# Designing an antibody Fv against a VRR-NUC domain-containing protein

Target, from unclassified Caudoviricetes: MTPEGKVKKFIDKYMAEHFPEAWKYNPPGGAFGKAGVPDKFFLYKGVLIAIEAKAEDGKPTKLQLRNLQQLKEQGAIAAIVKGENLERMDQIRKAVKELLVKRGVETW

Starting Fv, each chain numbered sequentially: VH: QVQLQQSGPELVKPGVSVKISCKASGYTFTDYPMYWVKQRPGQGLEWIGWIYTRYGKTKYNEKFKGKATLTADTSSSTASMQLSSLTSEDSAVYFCARFDGFALDYWGQGTSVTVSS VL: DIVLTQSPASLAVSLGQRATISCRASESVTSVLGSLMNWYQQKPGQPPKLLIYRASYLESGIPARFSGSGSRTDFTLTINPVEADDVATYYCQQSDASPRTFGSGTKLEIK

Folding the sequences together gives this model.
């Protein structure tokens, strides 16, 4: 398993534990996929969560950063997770909670 | 009524170890990491590390590796920190605090550790 | 490590006036998730108490006379109007990078 693949599995484990009801989609890569889209999407109670996974020493491309910013502008929770960063995942989780509370949706 | 209740003050000799406990109530203990913070008199606050209470996974400030050991007991909702090989530099108030994703929203009352010969 | 430099180190303010406390980070603490800078109040013999998170959001139960602003490296806590209960030390703290770091503190007194 590649270093980035380990990060993707870590994100999956975290999201399954804390958001078991979330709808999950991993966009395909390669020539048929849209360029620079985040690796993982989760939809939880109306909140779109978009995560770009990177190995510890990896960097997002300019196109990846642009897509994340556009998703954020449209109301998604967008983030980059570099390595198996529990602290960043906790920050994403809190951002989701704040948005749900603002919308009057019952949270944890 | 989130509460973090820490164990009482410790007066100890150099070279020994001490264990500080932090008992959580009023929330689901395994949903929030526990942070530990040191405050020496006349000095600021220092982050020691955190523990992910569900699995016992830890992360330490490099400054405290080998000094502090963090554990959690989910059956009693208690986080603990052991400080080893104590010196006068370890005399401080130590806090546990709950991390909510952005900030430390609830803090224990603090545990004073005094190291004297 | 991200160094947080607070100014001033101490501040004396008359009741009813405005107090302004600055926190400068050695590196940006702003990401796609926002500005990850927090403010705490600490009175003697007590633990710190969260006032402001993510630079500008007021914690539940904290009076509206506390406010925060700033982004990237420059952040400000404002207390307006200052009341006697505000005598304390104030700390900024960043949650963007590991290790988490705190500012050196600003002591507020009533003159």

All structures and binding outcomes here come from computation, not measurement.

## Variant 1

Light Leu36, in CDR-L1, grazes target Arg88 and Gln91. Is Leu36Ala a predicted improvement or regression over the starting design?

Result: A large regression. No reliable pose emerges, suggesting that even this lightly touching position needs bulk.

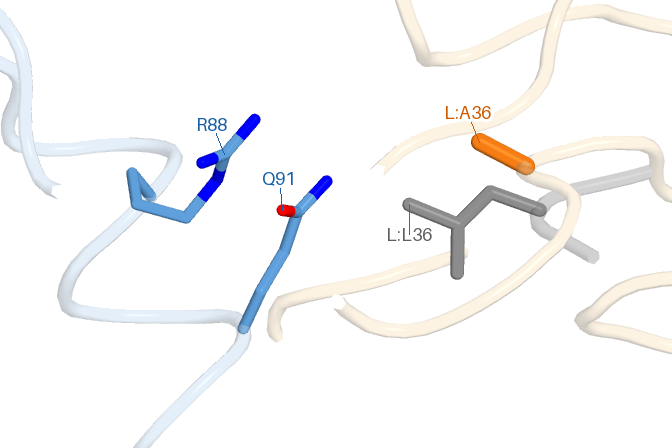
Light Leu36Ala near target Arg88 and Gln91, with the old side chain gray, the new one orange and target residues blue. These views use one predicted model apiece and draw its polar contacts as dashes; a bond that most other predictions lack is treated as absent in the text.

## Variant 2

Light Ser31, in CDR-L1, brushes target Lys72 and Arg88. Would Ser31Asp be predicted to bind less well than the running best?

Result: No, far better, and the swap is kept. Asp31 forms a salt bridge with Arg88, and light Val32 gains packing on target Leu68, Ala79 and Ile80. The charge pair may anchor the loop, outweighing lost heavy-chain contacts with target Arg93 and Glu98.

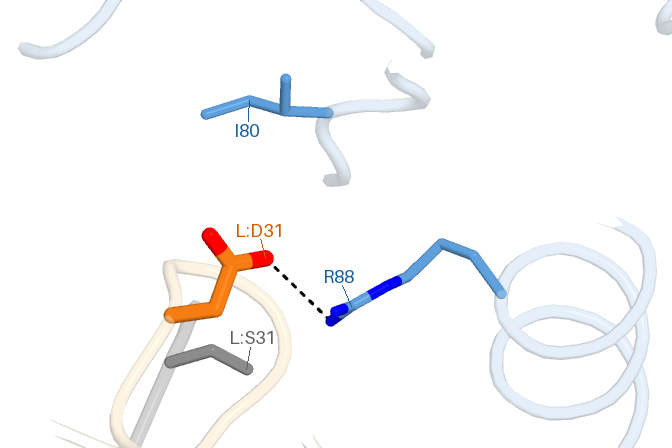
Light Ser31Asp with target Ile80 and Arg88.

## Variant 3

Light Leu36 skims target Arg88 and Gln91, while light Arg100, in CDR-L3, packs and pairs charges with target Glu87. What do Leu36Ile and Arg100Gly do to predicted affinity?

Result: They lower it sharply, leaving no dependable pose. Losing the salt bridge is a plausible cause, but isoleucine's branching could also contribute.

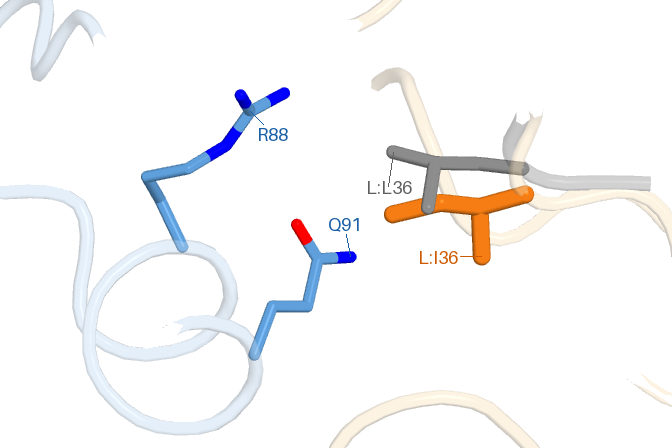
Light Leu36Ile with target Arg88 and Gln91.

## Variant 4

Heavy Lys57, in CDR-H2, grazes target Glu84 and Leu86; light Leu33, in CDR-L1, packs against target Gln91 and Ile92. Do Lys57Arg and Leu33Met damage the modelled interface?

Result: Yes, binding likely suffers badly. Arg57 packs on Leu86 and Met33 adds target Ala79, while light Asp96 loses its backbone hydrogen bond to target Arg88. With more contacts gained than lost, the drop has no clear explanation.

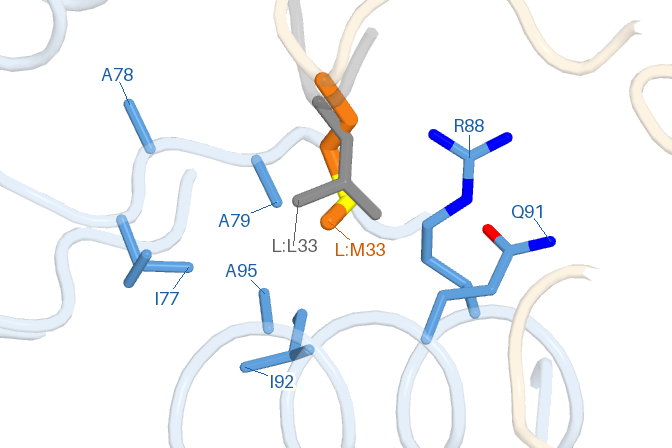
Light Leu33Met with target Ala79, Gln91, Ile92 and neighbors.

## Variant 5

Heavy Gly101, in CDR-H3, lies just against target Asp90, Gln91 and Lys94. What happens to predicted binding with Gly101Lys?

Result: It gets much weaker, with no settled pose. A long side chain probably crowds this helix, and its charge may repel Lys94.

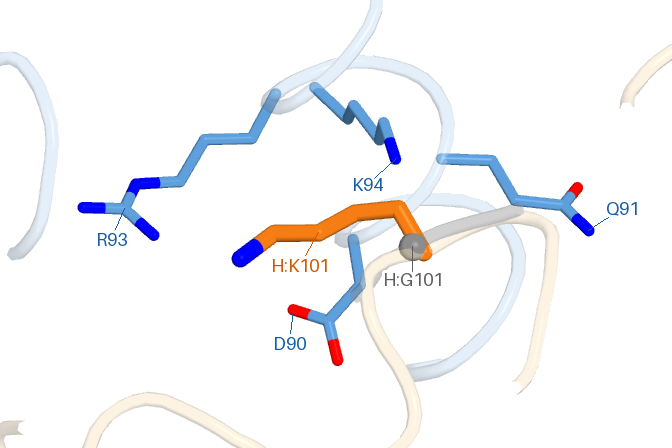
Heavy Gly101Lys with target Asp90, Gln91, Arg93 and Lys94.

## Variant 6

Heavy Tyr55, in CDR-H2, hydrogen-bonds to target Glu17; light Arg54, in CDR-L2, forms a salt bridge with target Glu98. Is Tyr55Trp with Arg54Tyr a predicted improvement or regression?

Result: A large regression, without a reliable pose. Each swap removes a group that binds a glutamate, so either could be responsible.

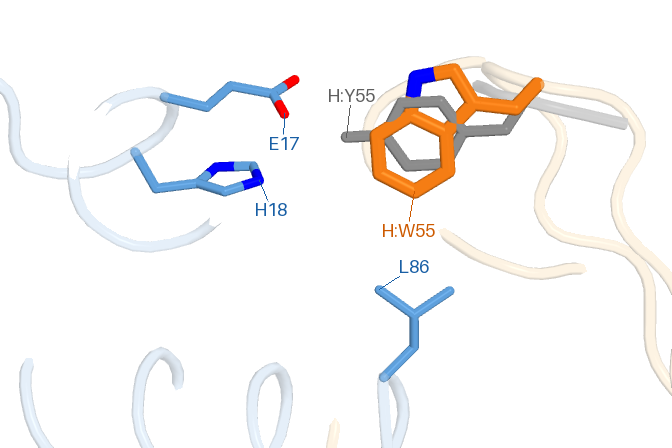
Heavy Tyr55Trp, overlaid on the earlier pose, with target Glu17, His18 and Leu86.

## Variant 7

Light Leu33 rests on target Gln91 and Ile92, and light Ser95, in CDR-L3, makes a backbone hydrogen bond with Gln91. Would Leu33Lys with Ser95Pro be expected to bind less well?

Result: Yes, far less well, and no trustworthy pose is found. Lysine may dislike the hydrophobic site, and proline may distort the loop.

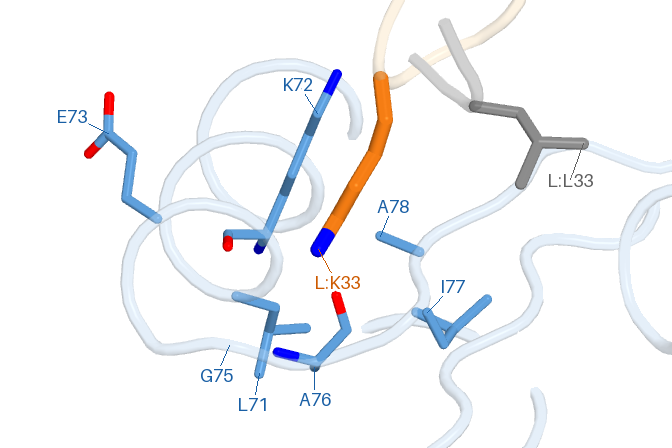
Light Leu33Lys, overlaid on the earlier pose, with target Lys72, Ile77, Ala78 and neighbors.

## Variant 8

Heavy Gly101 only brushes target Asp90, Gln91 and Lys94. What does Gly101Tyr do to predicted affinity?

Result: It lowers it greatly. Tyr101 packs on Asp90 and Gln91 and makes a backbone hydrogen bond with the latter, but heavy Arg54 and Tyr55 lose their bonds to target Glu17. The added bulk may shift the heavy chain.

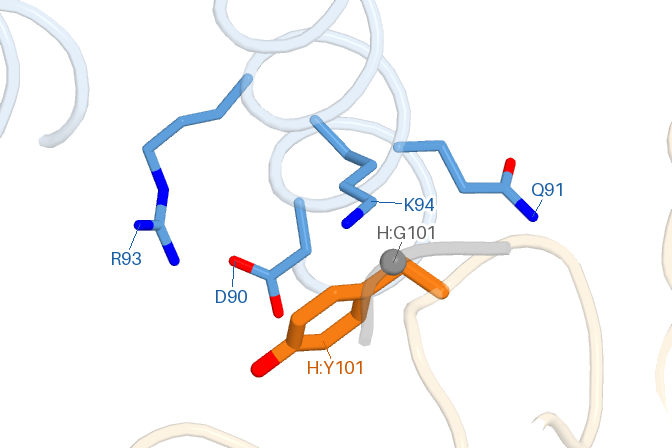
Heavy Gly101Tyr with target Asp90, Gln91, Arg93 and Lys94.

## Variant 9

Heavy Tyr52, in CDR-H2, packs on target Leu86 and Asp90 and hydrogen-bonds to Asp90. Does Tyr52Lys damage the modelled interface?

Result: Yes, binding likely suffers severely. Lys52 still packs on Leu86 and forms a salt bridge with Asp90, but a flexible charged chain apparently cannot replace the ring.

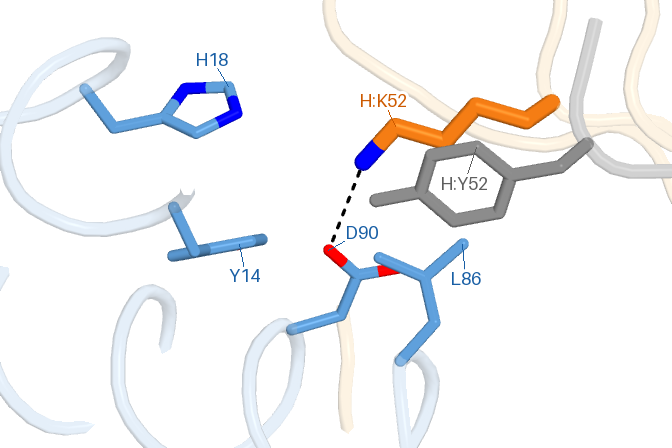
Heavy Tyr52Lys with target Tyr14, His18, Leu86 and Asp90.

## Variant 10

Heavy Tyr52 offers its ring to target Leu86 and its hydroxyl to Asp90. What happens to predicted binding with Tyr52Asn?

Result: It gets far weaker, and the pose becomes uncertain. Asparagine can hydrogen-bond but probably lacks tyrosine's reach and packing surface.

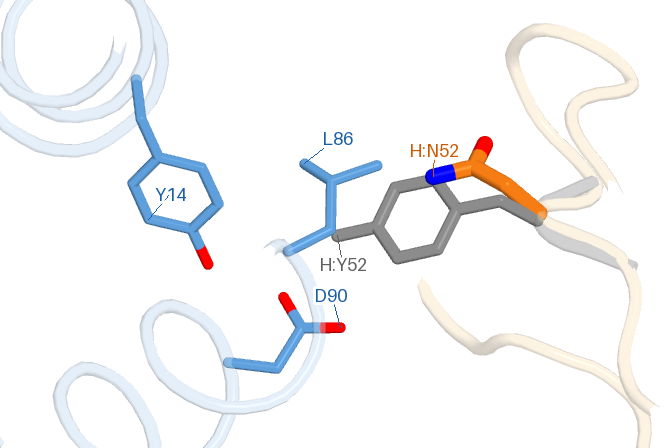
Heavy Tyr52Asn, overlaid on the earlier pose, with target Tyr14, Leu86 and Asp90.

## Variant 11

Heavy Thr53, in CDR-H2, has no lasting target contact. Is Thr53Ala a predicted improvement or regression?

Result: An improvement, and it joins the running best. Ala53 makes no steady contact either, but heavy Tyr55 gains packing on target Tyr14 and Leu86 and a hydrogen bond to His18. The smaller residue may let the loop settle.

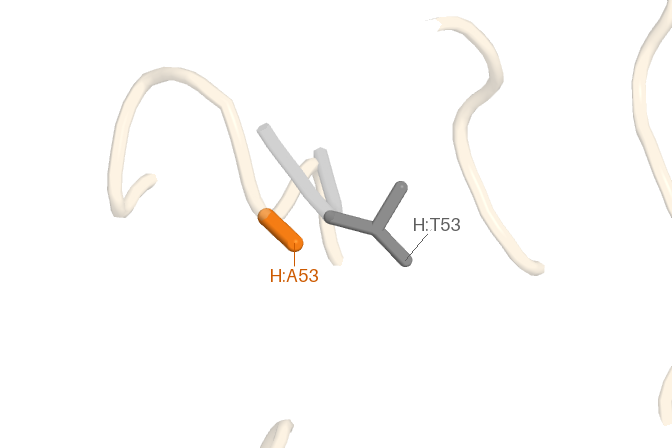
Heavy Thr53Ala, with no target residue close enough to draw.

## Variant 12

Light Leu36 grazes target Arg88 and Gln91; light Glu59, in CDR-L2, makes no steady contact. Would Leu36Phe with Glu59Gln be predicted to bind less well?

Result: No, better, and both swaps are carried forward. Phe36 packs on Arg88 and Gln91, while Gln59 stays clear. The ring plausibly fills spare room, fitting alanine's earlier loss, though neither swap is tested alone.

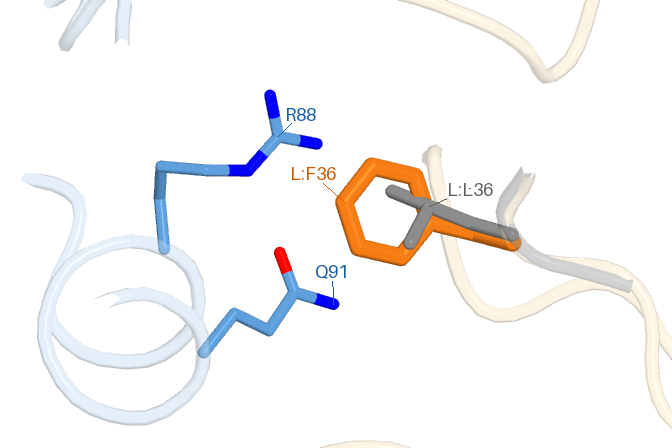
Light Leu36Phe with target Arg88 and Gln91.

## Variant 13

Heavy Tyr55 now hydrogen-bonds to target Glu17 and His18 and packs on Leu86; heavy Gly101 skims target Asp90, Gln91 and Lys94. What do Tyr55Asn and Gly101Asp do to predicted affinity?

Result: They lower it steeply. Asn55 loses steady contact. Asp101 engages Gln91 and Lys94 but sits near the like-charged Asp90, and other contacts with target Ala95 and Glu98 vanish. Both lost bonds and repulsion may contribute.

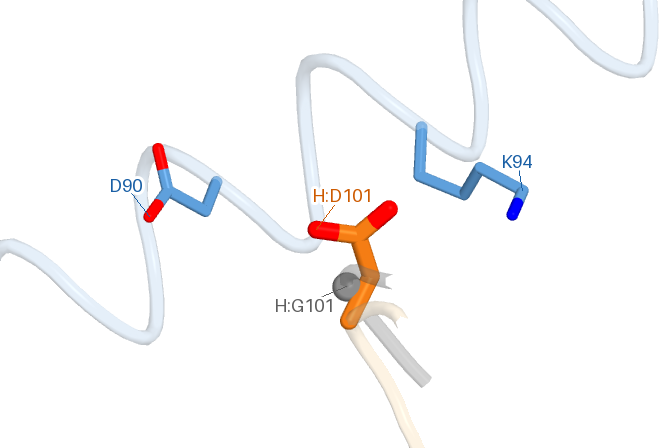
Heavy Gly101Asp with target Asp90 and Lys94.

## Variant 14

Heavy Tyr55 contacts target Glu17, His18 and Leu86; heavy Phe102, in CDR-H3, lies along target Gln91, Lys94, Ala95 and Glu98. Do Tyr55Phe and Phe102Leu damage the modelled interface?

Result: Yes, binding likely suffers. Phe55 packs on target Tyr14 and Leu86 but loses both hydrogen bonds, and Leu102 keeps only Lys94. Either the missing hydroxyl or the reduced packing could explain it.

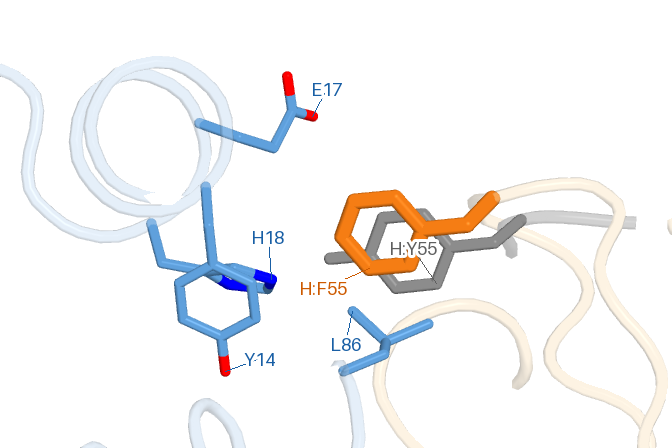
Heavy Tyr55Phe with target Tyr14, Glu17, His18 and Leu86.

## Variant 15

Heavy Tyr52 spans target Leu86 and Asp90. What happens to predicted binding with Tyr52Gly?

Result: It gets weaker. Gly52 makes no steady contact, and heavy Tyr55 loses its hold on target His18 and Leu86, although heavy Trp50 picks up Leu86. The Tyr52 ring may also support its neighbor.

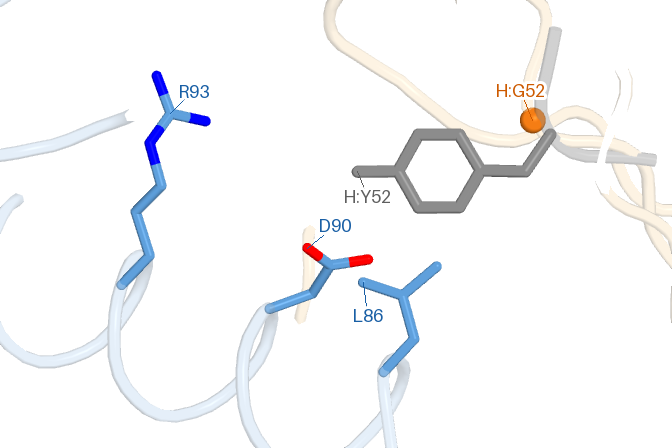
Heavy Tyr52Gly with target Leu86, Asp90 and Arg93.

## Variant 16

Heavy Lys59, in CDR-H2, has no steady target contact; heavy Gly101 brushes target Asp90, Gln91 and Lys94. Is Lys59Asp with Gly101Tyr a predicted improvement or regression?

Result: A regression. Asp59 stays clear, while Tyr101 packs on all three and hydrogen-bonds with Gln91 and target Arg93. However, heavy Tyr55 loses its bond to target Glu17, and heavy Phe102 leaves Ala95 and Glu98. Bulk at 101 again seems to displace other contacts, though Asp59 may contribute.

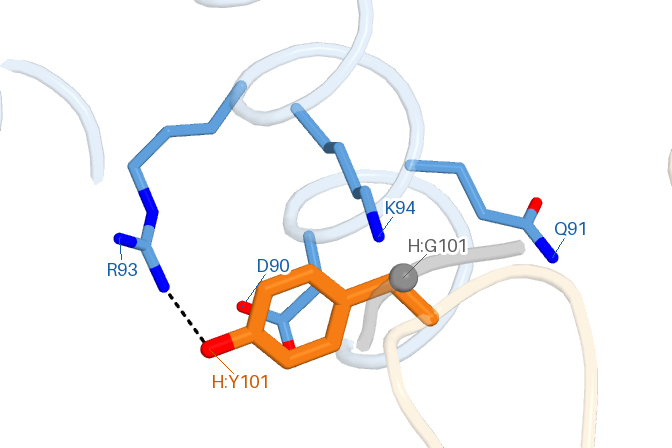
Heavy Gly101Tyr with target Asp90, Gln91, Arg93 and Lys94.

## The final design

Variant 12 is the overall best, carrying heavy Thr53Ala and light Ser31Asp, Leu36Phe and Glu59Gln. It is predicted to bind far better than the start, with a confidently modelled interface.

Final sequence: VH: QVQLQQSGPELVKPGVSVKISCKASGYTFTDYPMYWVKQRPGQGLEWIGWIYARYGKTKYNEKFKGKATLTADTSSSTASMQLSSLTSEDSAVYFCARFDGFALDYWGQGTSVTVSS VL: DIVLTQSPASLAVSLGQRATISCRASESVTDVLGSFMNWYQQKPGQPPKLLIYRASYLQSGIPARFSGSGSRTDFTLTINPVEADDVATYYCQQSDASPRTFGSGTKLEIK

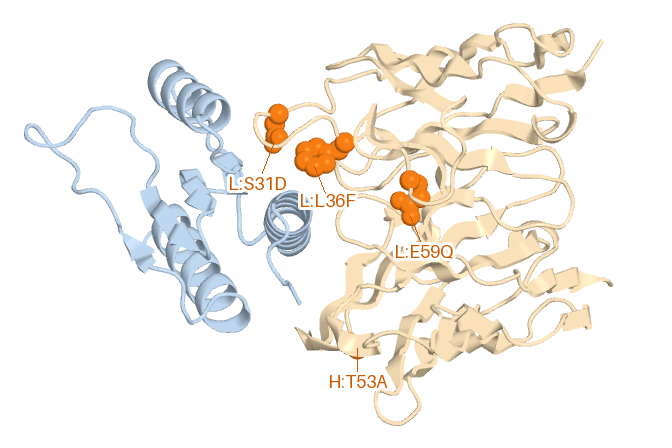
The final complex, with the target pale blue, the binder pale orange and changed side chains as orange spheres.

## What this target wants

The predictions favor matched charges along the target's helices. Light Asp31 and Asp96 meet target Arg88, light Arg100 meets Glu87, light Arg54 meets Glu98, heavy Asp100 meets Lys94, and heavy Arg54 meets Glu17. Of these, only Asp31 is tested alone.

They also favor aromatic side chains: heavy Tyr52 on target Leu86 and Asp90, heavy Tyr55 at Glu17 and His18, heavy Phe102 along Gln91 to Glu98, and light Phe36 on Arg88 and Gln91. Support is strongest for Tyr52, since the others change only in paired swaps. Hydrophobic light Val32 and Leu33 cover the target strand around Ala79, and a small heavy Ala53 appears to help indirectly.

The predictions disfavor replacing heavy Tyr52, shrinking light Leu36, or adding bulk or charge at heavy Gly101. A new contact seems to help only when the rest of the interface can accommodate it.